Interviewer: The target is a DUF3024 domain-containing protein from Pseudomonadota. Its site combines an exposed strand with neighbouring helices and loops, and our starting design is a 67-residue minibinder.

Target: MSNRQVARHTKTKKVSRANYHVSDAANPHPNEFDLRRITRMLALRVRYRYVEPEVQAVAGGYRIVSPCCSRNIDVSGGTIDIARLEYAHPEGLWRLYHKDHGQDVWKMYALSPLLHMLISQLNEDPLRVFWQ

Starting binder: MDRVLVIFKNREDAERIARRLRERAGGRARIEPVYVRSSSGEYYAVPVEADEEIFAILLRLLREVLQ

Computed backbone of the complex, before any changes:
């Protein structure tokens, strides 16, 4: 039985690599509980309250975007990448990335075994690299 | 070589990682925890200038220390 046992999303049956040696234990992320938990933790931020971030489940973790404008962005228009969180399954670590909009690439910002510590970094944004 | 922060809640973990990384990465880099107090709380950050080799060492150390 391939990936079709669930029969809910039938895209490609292979991931990008033709590697049969995948981890026996599924990466526990993304999941619905932690998606809601991250959303709740973002709501604790003191700064950037005018932003309405959305947490999206993605492979290996979560993507945080603004579907609504910050001050100067068309509300009907685009999505701004705020941050990306990935769980490094083999190491048991969270990785926090910020978007370098000048180079249009994700850059690793921080690592921690504690998700809430990384969310605190995101909420505080001491180097002003996440919220625009 | 990029700069990456390793974030801990307590000093002991941060100091342990910084010490072990210095030992395994040749011991010459100044890798010191930085205490940060902010409106959102207190934490310890270990700034690491990481090339591919140092990053691999860091990940292995984190796995060993944190289990």
């Amino acid at each position: 039985m391939s990936n079709r046992q669930v029969a809910r999303h039938t895209k490609t049956k292979k991931v990008s690599r033709a590697n049969y040696h995948v981890s026996d234990a599924a990466n526990p992320h993304p999941n619905e509980f932690d998606l809601r938990r991250i959303t709740r933790m973002l709501a604790l931020r003191v700064r950037y309250r005018y932003v309405e971030p959305e947490v999206q489940a993605v492979a290996g973790g979560y993507r945080i975007v603004s579907p609504c404008c910050s001050r100067n962005i068309d509300v009907s228009g685009g999505t701004i990448d705020i941050a990306r969180l990935e769980y490094a399954h083999p190491e048991g670590l969270w990785r926090l990335y910020h978007k370098d909009h000048g180079q249009d690439v994700w850059k690793m910002y921080a690592l921690s075994p504690l998700l809430h510590m990384l969310i605190s970094q995101l909420n505080e944004d001491p180097l002003r690299v996440f919220w625009q | 070589m990029d700069r990456v922060l390793v974030i801990f809640k307590n000093r002991e973990d941060a100091e342990r990682i910084a010490r072990r990384l210095r030992e395994r990465a040749g011991g010459r880099a100044r890798i010191e925890p930085v205490y940060v107090r902010s409106s959102s709380g207190e934490y310890y950050a270990v700034p690491v200038e990481a090339d591919e080799e140092i990053f691999a060492i860091l990940l292995r150390l984190l796995r060993e220390v944190l289990q």

How do they meet?

Designer: Every structure and outcome here is computed, and none is measured. The binder's first strand pairs with the target's strand, through backbone hydrogen bonds from binder Leu5 and Ile7 to target Tyr109, Leu111 and Ser112. Its second helix covers target Leu93 and Met108. All swaps are in the binder, and residues numbered above 67 always belong to the target.

Interviewer: The first candidate changes isoleucine 7 to tryptophan and serine 40 to arginine. Ile7 rests against Met117 and Gln121, while loop residue Ser40 hydrogen-bonds to Glu124. Would this be a poorer binder?

Designer: Yes, a far poorer one is predicted. Trp7 keeps the same partners, but Arg40 has no stable contact, and binder Tyr43 loses Gln121. Crowding by the large ring may contribute.

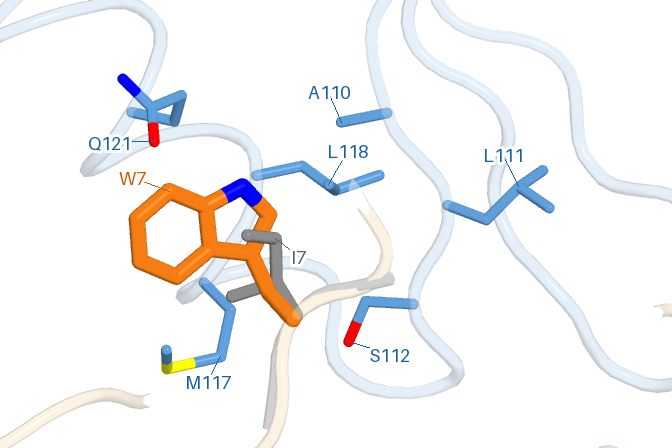
Isoleucine 7 to tryptophan is shown near Met117 and Gln121, with the old side chain gray, the new one orange and target residues blue. Here and below, any dashes link polar atoms that lie close in one sampled model; some don't hold up in repeat predictions, and the text doesn't count them.

Interviewer: Take tyrosine 43 to histidine and leucine 66 to phenylalanine. Tyr43, on the third strand, touches Met117 and hydrogen-bonds to Gln121; helical Leu66 meets Leu93 and Pro113. Does this candidate lose affinity?

Designer: Yes, predicted affinity falls. His43 retains only Met117, and Phe66 only Pro113. Either loss could matter.

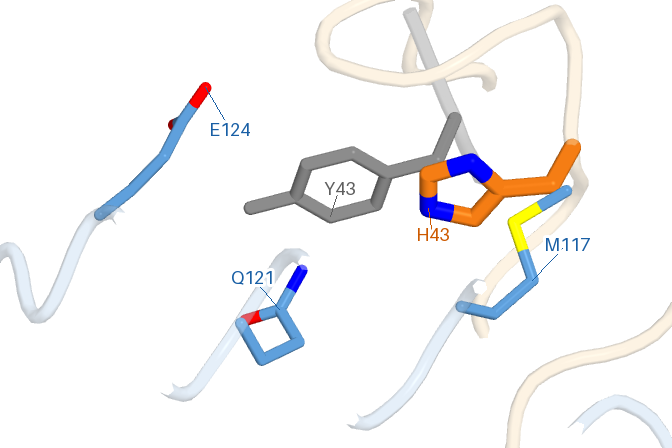
Tyrosine 43 to histidine appears beside target Met117, Gln121 and Glu124.

Interviewer: In the first strand, Arg3 grazes Met108 and Ile7 lies against Met117 and Gln121. Say what arginine 3 to methionine with isoleucine 7 to asparagine does to the interaction.

Designer: It greatly loosens the modelled interaction. The binder cannot be placed reliably, so it is only a guess that polar asparagine suits this greasy patch badly.

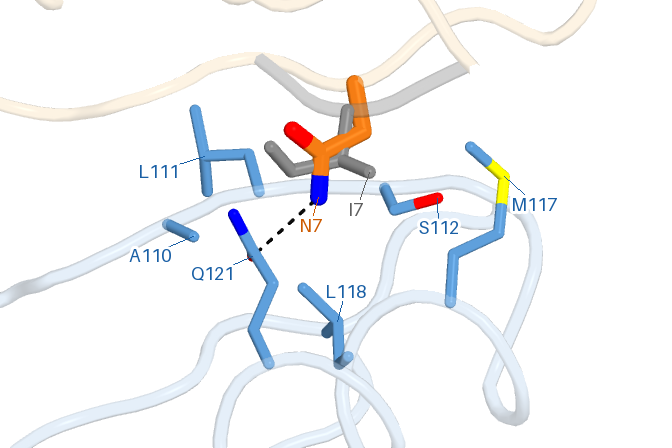
Isoleucine 7 to asparagine is drawn with target Met117, Leu118 and Gln121.

Interviewer: Suppose we swap valine 4 to leucine and lysine 9 to arginine. Strand residue Val4 contacts Met108, Ala110 and Leu111; loop residue Lys9 skims Leu114 and Met117. Would binding suffer?

Designer: No, it is predicted to be about as good as before. Leu4 keeps Leu111 and Arg9 brushes Leu114, so these conservative changes seem tolerated. The start remains the running best.

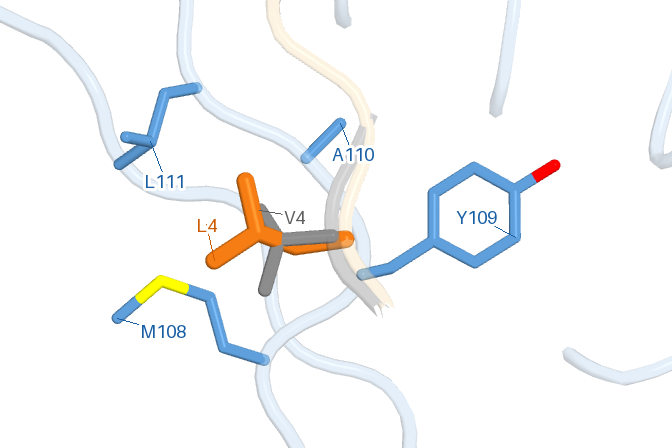
Valine 4 to leucine is shown with target Met108, Ala110 and Leu111.

Interviewer: Next come leucine 5 to phenylalanine and serine 38 to threonine. Leu5 lies against Tyr109 and Ala110, and loop residue Ser38 just reaches Glu124. Is affinity lost?

Designer: No, predicted affinity rises, making this the running best. Phe5 preserves the strand pairing and trades Ala110 for Leu127, while Thr38 settles against Glu124. The ring's reach and the added methyl may both help.

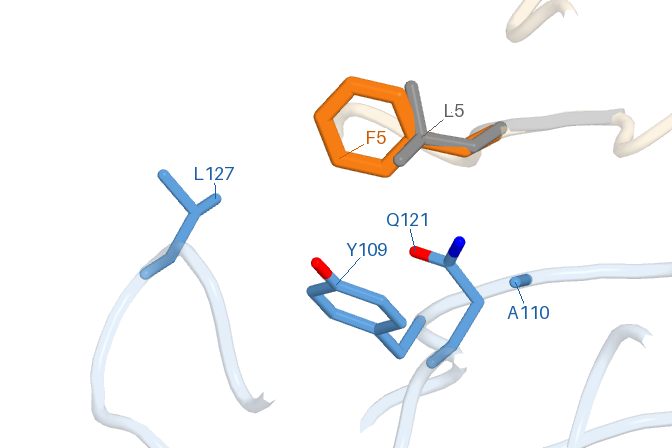
Leucine 5 to phenylalanine appears near target Tyr109, Ala110 and Leu127.

Interviewer: Phe5 now meets Tyr109 and Leu127, and Ile7 still meets Met117 and Gln121. What do phenylalanine 5 to tyrosine and isoleucine 7 to tyrosine do?

Designer: They sharply loosen the predicted interaction. The old contacts survive, and Tyr7 even adds Ala110 and a hydrogen bond to Gln121. Contacts don't explain this, though burying hydroxyl groups can be costly.

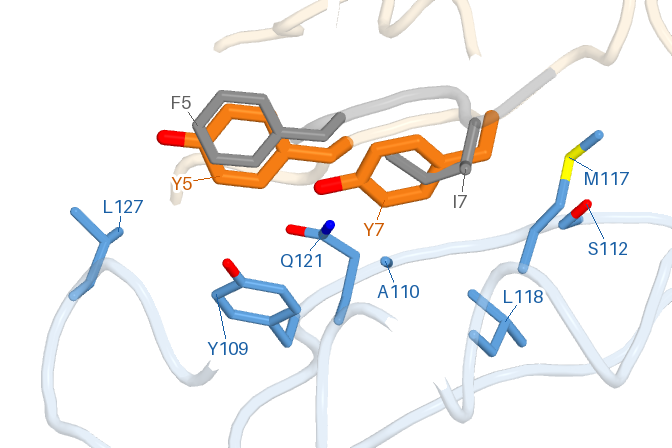
Isoleucine 7 to tyrosine and phenylalanine 5 to tyrosine are shown among target Tyr109, Met117, Gln121 and Leu127.

Interviewer: Suppose we swap phenylalanine 8 to tryptophan and leucine 62 to serine. Strand residue Phe8 grazes Met117, and helical Leu62 covers Leu93. Would the binder be poorer?

Designer: Yes, much poorer, as modelled. Trp8 reaches Pro113 and Ser62 still touches Leu93. Small, polar serine probably shields that leucine badly, although tryptophan could share the blame.

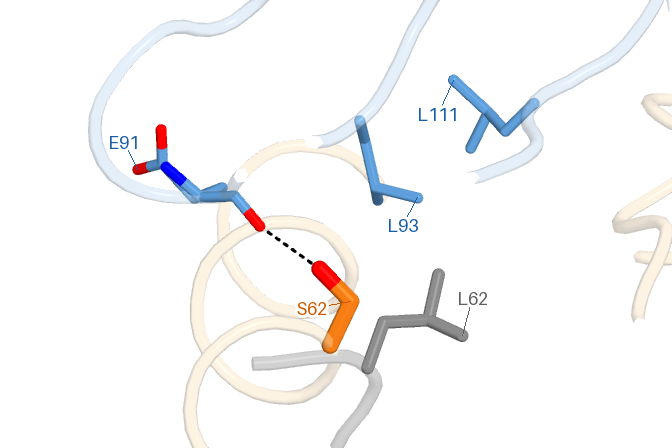
Leucine 62 to serine is drawn beside target Glu91, Leu93 and Leu111.

Interviewer: Valine 4 to leucine returns, with leucine 59 to histidine. Val4 touches Met108, Ala110 and Leu111; helical Leu59 touches Glu91. Does this candidate lose affinity?

Designer: Yes, a large loss is predicted. Leu4 drops Ala110, while His59 adds Leu93, Leu111 and a hydrogen bond to Arg95. Since Leu4 is tolerated in the earlier pairing, I suspect the polar ring among leucines.

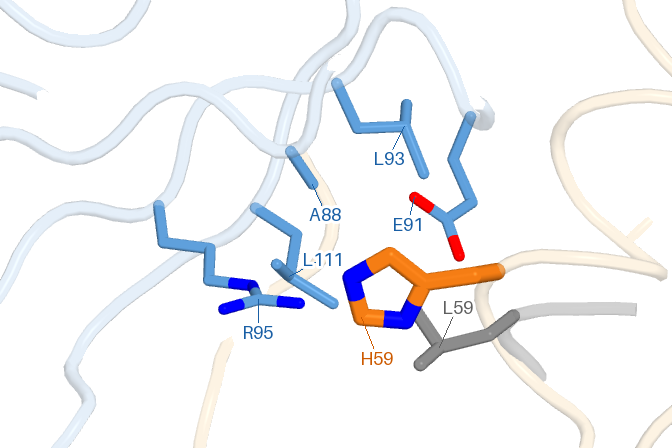
Leucine 59 to histidine appears among target Glu91, Leu93, Arg95 and Leu111.

Interviewer: Consider phenylalanine 8 to tyrosine, glutamate 42 to tyrosine, phenylalanine 55 to tryptophan and leucine 62 to methionine. Phe8 and third-strand Glu42 skim Met117; helical Phe55 meets Arg95, Met108 and Leu111; Leu62 meets Leu93. What happens to the interaction?

Designer: It is predicted to loosen greatly. Tyr8 reaches Pro113, Tyr42 stays peripheral, Trp55 loses Arg95 and Met62 adds Leu111. No single cause stands out.

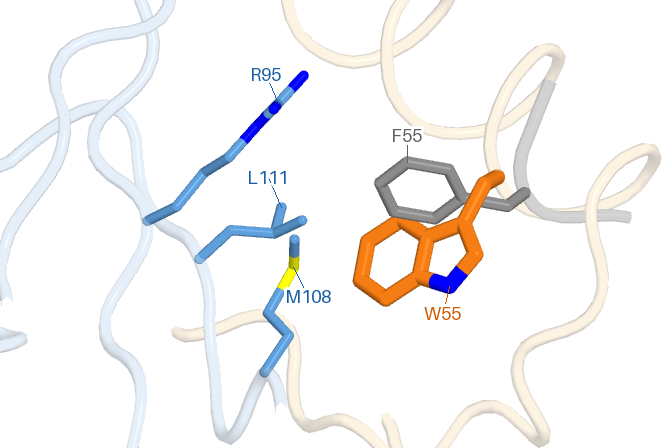
Phenylalanine 55 to tryptophan is shown against target Arg95, Met108 and Leu111.

Interviewer: Suppose we swap aspartate 2 to methionine, lysine 9 to proline and arginine 63 to histidine. Asp2 has no lasting contact, Lys9 brushes Met117 and helical Arg63 brushes Pro90. Would binding be poorer?

Designer: No, better binding is predicted, and this becomes the running best. Pro9 nestles against Leu114 and Met117, Met2 stays free, and His63 skims Pro90 and Glu91. Proline's rigid, nonpolar ring plausibly suits that patch, but its effect isn't isolated.

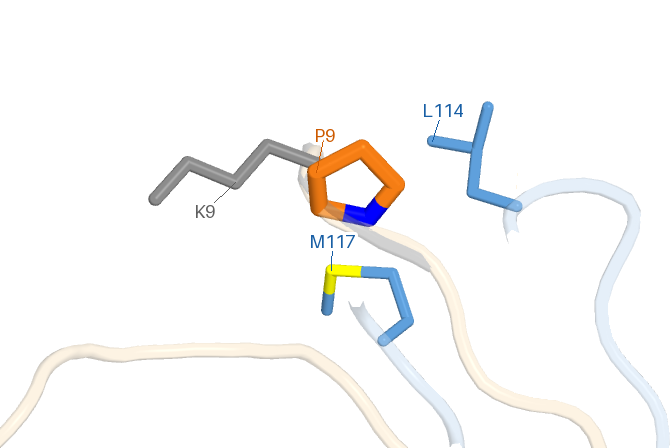
Lysine 9 to proline is drawn with target Leu114 and Met117.

Interviewer: Now take phenylalanine 8 to leucine and glutamate 42 to proline. Phe8 only grazes Pro113 and Met117, and Glu42 has no regular partner. Does affinity drop?

Designer: No, computed affinity improves, and both swaps join the running best. Leu8 sits against Pro113, Pro42 brushes Met117, and binder Ile7 gains Leu118. The strand may be seated more snugly.

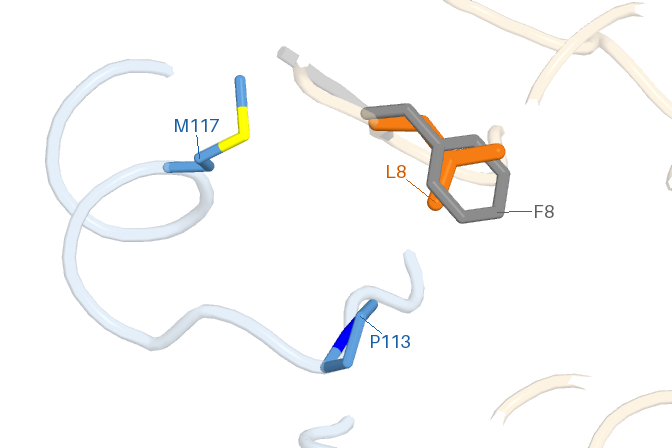
Phenylalanine 8 to leucine appears beside target Pro113 and Met117.

Interviewer: Ile7 now contacts Met117, Leu118 and Gln121, and Phe55 contacts Met108. Say what isoleucine 7 to leucine with phenylalanine 55 to tryptophan does.

Designer: It loosens the predicted interaction. Leu7 adds Ala110 and Trp55 adds Leu111, but binder Val4 and Leu59 lose those respective partners. The newcomers may simply displace their neighbours.

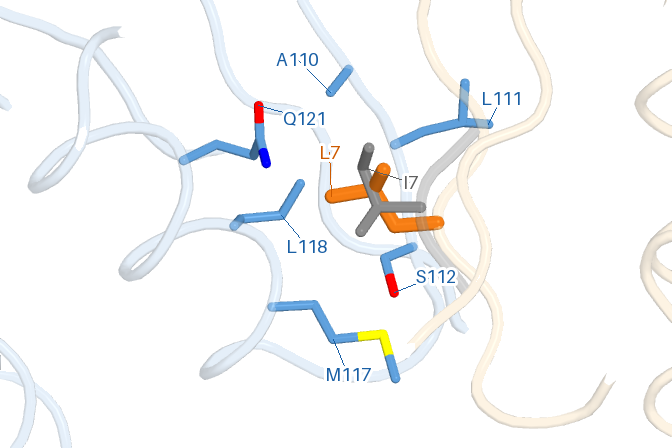
Isoleucine 7 to leucine is shown among target Ala110, Met117, Leu118 and Gln121.

Interviewer: Suppose we swap leucine 8 to glutamate and leucine 66 to phenylalanine, where the leucines touch Pro113 and Leu93 respectively. Would that make a poorer binder?

Designer: Yes, a far poorer one is expected. Phe66 adds Pro113, but Glu8 hardly reaches it, and binder Ile7 loses Leu118. A charge beside this nonpolar patch may be costly, as may the bulkier ring.

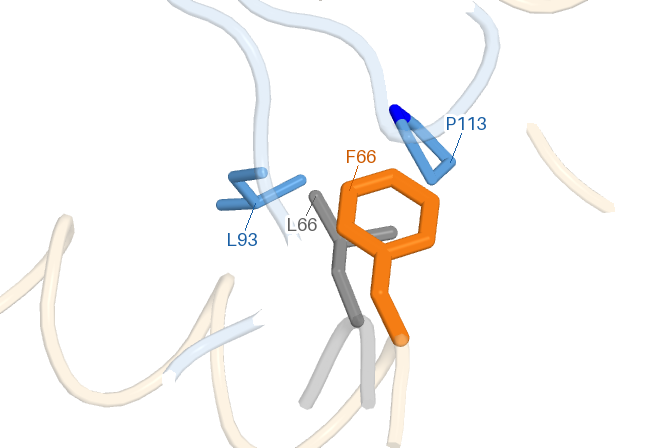
Leucine 66 to phenylalanine is drawn near target Leu93 and Pro113.

Interviewer: Another candidate pairs phenylalanine 5 to tyrosine with valine 6 to phenylalanine. Phe5 lies against Tyr109 and Leu127, while Val6 skims Leu111. Does it lose affinity?

Designer: Yes, modelled affinity declines. Tyr5 keeps its partners and Phe6 spreads across Leu93, Leu111, Ser112 and Pro113, yet binder Ile7 again loses Leu118. Extra bulk perhaps shifts the strand.

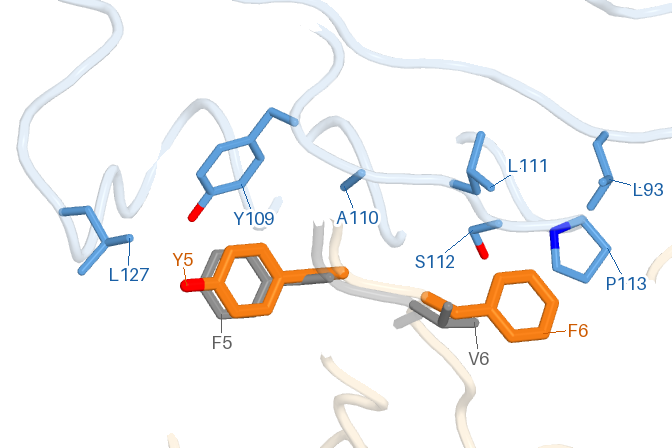
Phenylalanine 5 to tyrosine and valine 6 to phenylalanine appear with target Leu93, Tyr109, Leu111 and Leu127.

Interviewer: Take arginine 3 to leucine, phenylalanine 5 to isoleucine and glutamine 67 to arginine. Arg3 brushes Met108 and Tyr109, Phe5 spans Tyr109 and Leu127, and terminal Gln67 meets Glu91. What becomes of the interaction?

Designer: It loosens in the prediction. Leu3 remains marginal, Ile5 misses Leu127 and Arg67 leaves Glu91. Binder Ser39 also loses its hydrogen bond to Glu124. Shorter reach at position 5 is one plausible cause.

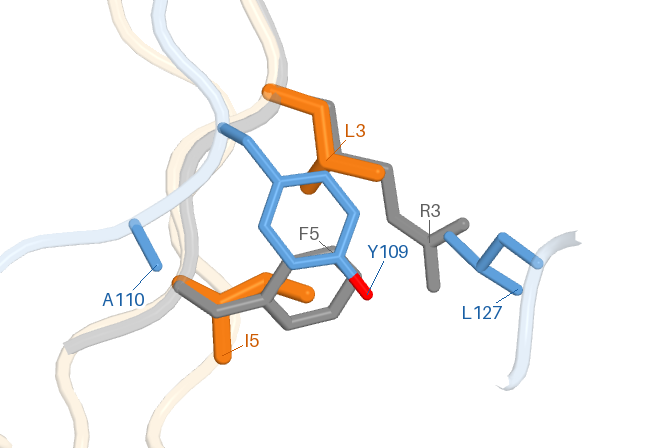
Phenylalanine 5 to isoleucine and arginine 3 to leucine are shown with target Tyr109, Ala110 and Leu127.

Interviewer: Suppose we swap leucine 8 to isoleucine, proline 9 to lysine and tyrosine 43 to phenylalanine. Leu8 touches Pro113, Pro9 touches Leu114 and Met117, and Tyr43 hydrogen-bonds to Gln121. Would binding weaken?

Designer: Yes, weaker binding is predicted. Ile8 and Lys9 merely graze Met117. Phe43 stays against Met117 and Gln121 but lacks the hydroxyl for that bond. Each loss could contribute.

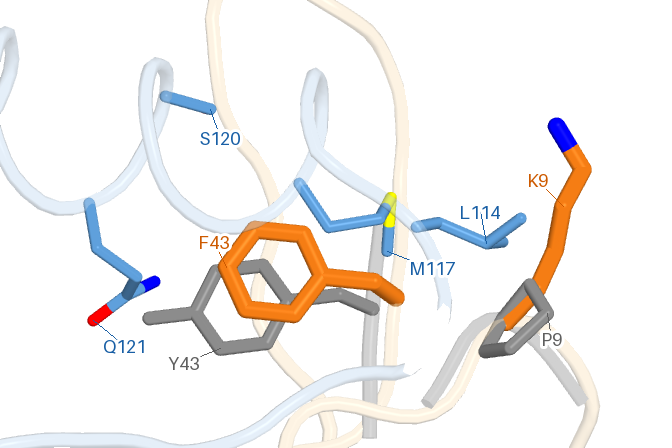
Tyrosine 43 to phenylalanine and proline 9 to lysine are drawn near target Leu114, Met117 and Gln121.

Interviewer: Consider reverting phenylalanine 5 to leucine, leucine 8 to phenylalanine, proline 9 to lysine and threonine 38 to serine. Their current partners include Leu127, Pro113, Met117 and Glu124, respectively. Is affinity lost?

Designer: Yes, computed affinity drops. Phe8 holds Pro113, but the other positions give up the partners you name. That lost packing seems to outweigh a new salt bridge from binder Arg37 to Glu124.

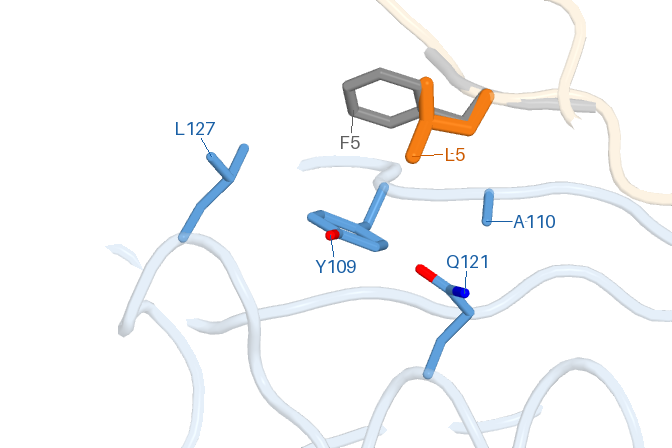
Phenylalanine 5 to leucine appears beside target Tyr109, Ala110 and Leu127.

Interviewer: Arg3 skims Met108 and Tyr109, Ser40 hydrogen-bonds to Glu124, and Leu62 grazes Leu111. Say what arginine 3 to methionine, serine 40 to arginine and leucine 62 to tryptophan do.

Designer: They greatly loosen the modelled interaction. Met3 changes little, Arg40 bonds instead to the backbone of target Leu44, and Trp62 bonds to Glu91's backbone while covering Leu93, Ser112 and Pro113. Binder Ser39, Leu59 and His63 lose contacts, suggesting that the large side chains disturb their surroundings.

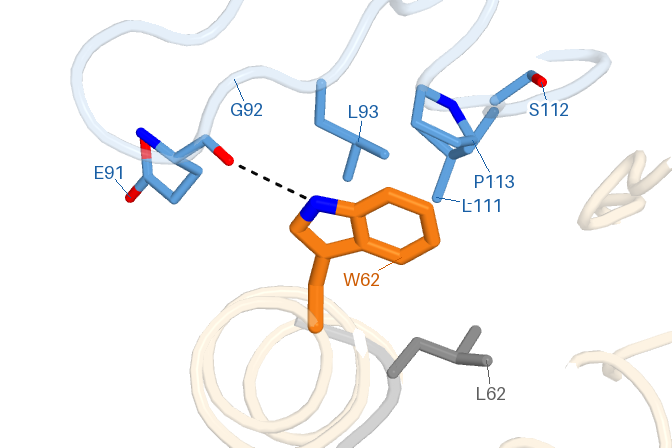
Leucine 62 to tryptophan is shown among target Glu91, Leu93, Ser112 and Pro113.

Interviewer: Suppose we swap tyrosine 35 to alanine and valine 36 to glycine in the second strand, plus isoleucine 54 to threonine and leucine 61 to valine in the second helix. None of the old residues consistently touches the target. Would the binder be poorer?

Designer: No, a better one is predicted, and it becomes the running best. The new residues also lack stable target contacts. Elsewhere, binder Thr38 and Ser40 gain Ser120 and Phe55 gains Arg95, while Val4 and Ser39 lose contacts. The benefit is presumably indirect, and the contacts don't settle its cause.

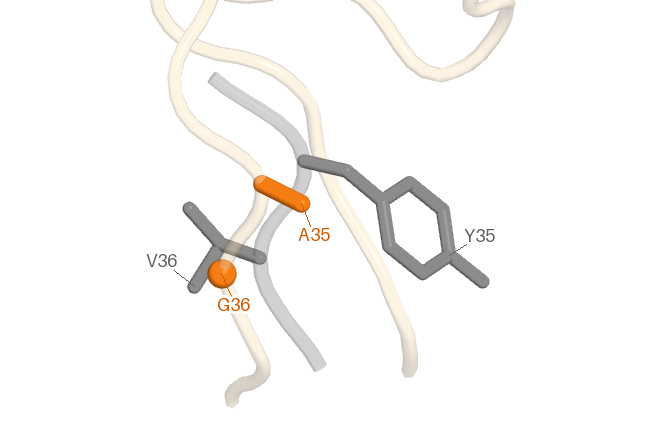
Tyrosine 35 to alanine and valine 36 to glycine are shown with no target residue close enough to draw.

Interviewer: Which design is best overall?

Designer: That last candidate, which is predicted to bind far better than the start. Alongside its own swaps, it inherits Met2, Phe5, Leu8, Pro9, Thr38, Pro42 and His63.

Final binder: MMRVFVILPNREDAERIARRLRERAGGRARIEPVAGRTSSGPYYAVPVEADEETFAILLRVLHEVLQ

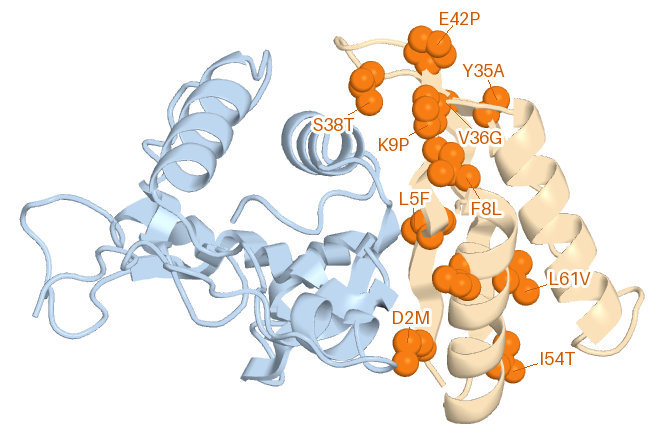
The final complex shows the target in pale blue and the binder in pale orange, with side chains that differ from the start as orange spheres.

Interviewer: What does this target want from a binder?

Designer: The predictions favor a strand hydrogen-bonded to target Tyr109, Leu111 and Ser112, carrying well-fitted nonpolar side chains. Binder Phe5 reaches Tyr109 and Leu127, Ile7 fits against Met117, Leu118 and Gln121, Leu8 meets Pro113, and the adjoining Pro9 covers Leu114 and Met117.

Around that strand, they favor binder Phe55, Leu59, Leu62 and Leu66 on the helix, Tyr43 beside Gln121, and small hydroxyl-bearing residues at 38 and 40 near Ser120 and Glu124. Because the swaps come in groups, these individual preferences remain inferences.

The predictions argue against replacing Ile7, putting glutamate at 8 or arginine at 40, and giving the helix face polar or oversized side chains. An added contact is no guarantee, especially when it costs a neighbouring residue its own.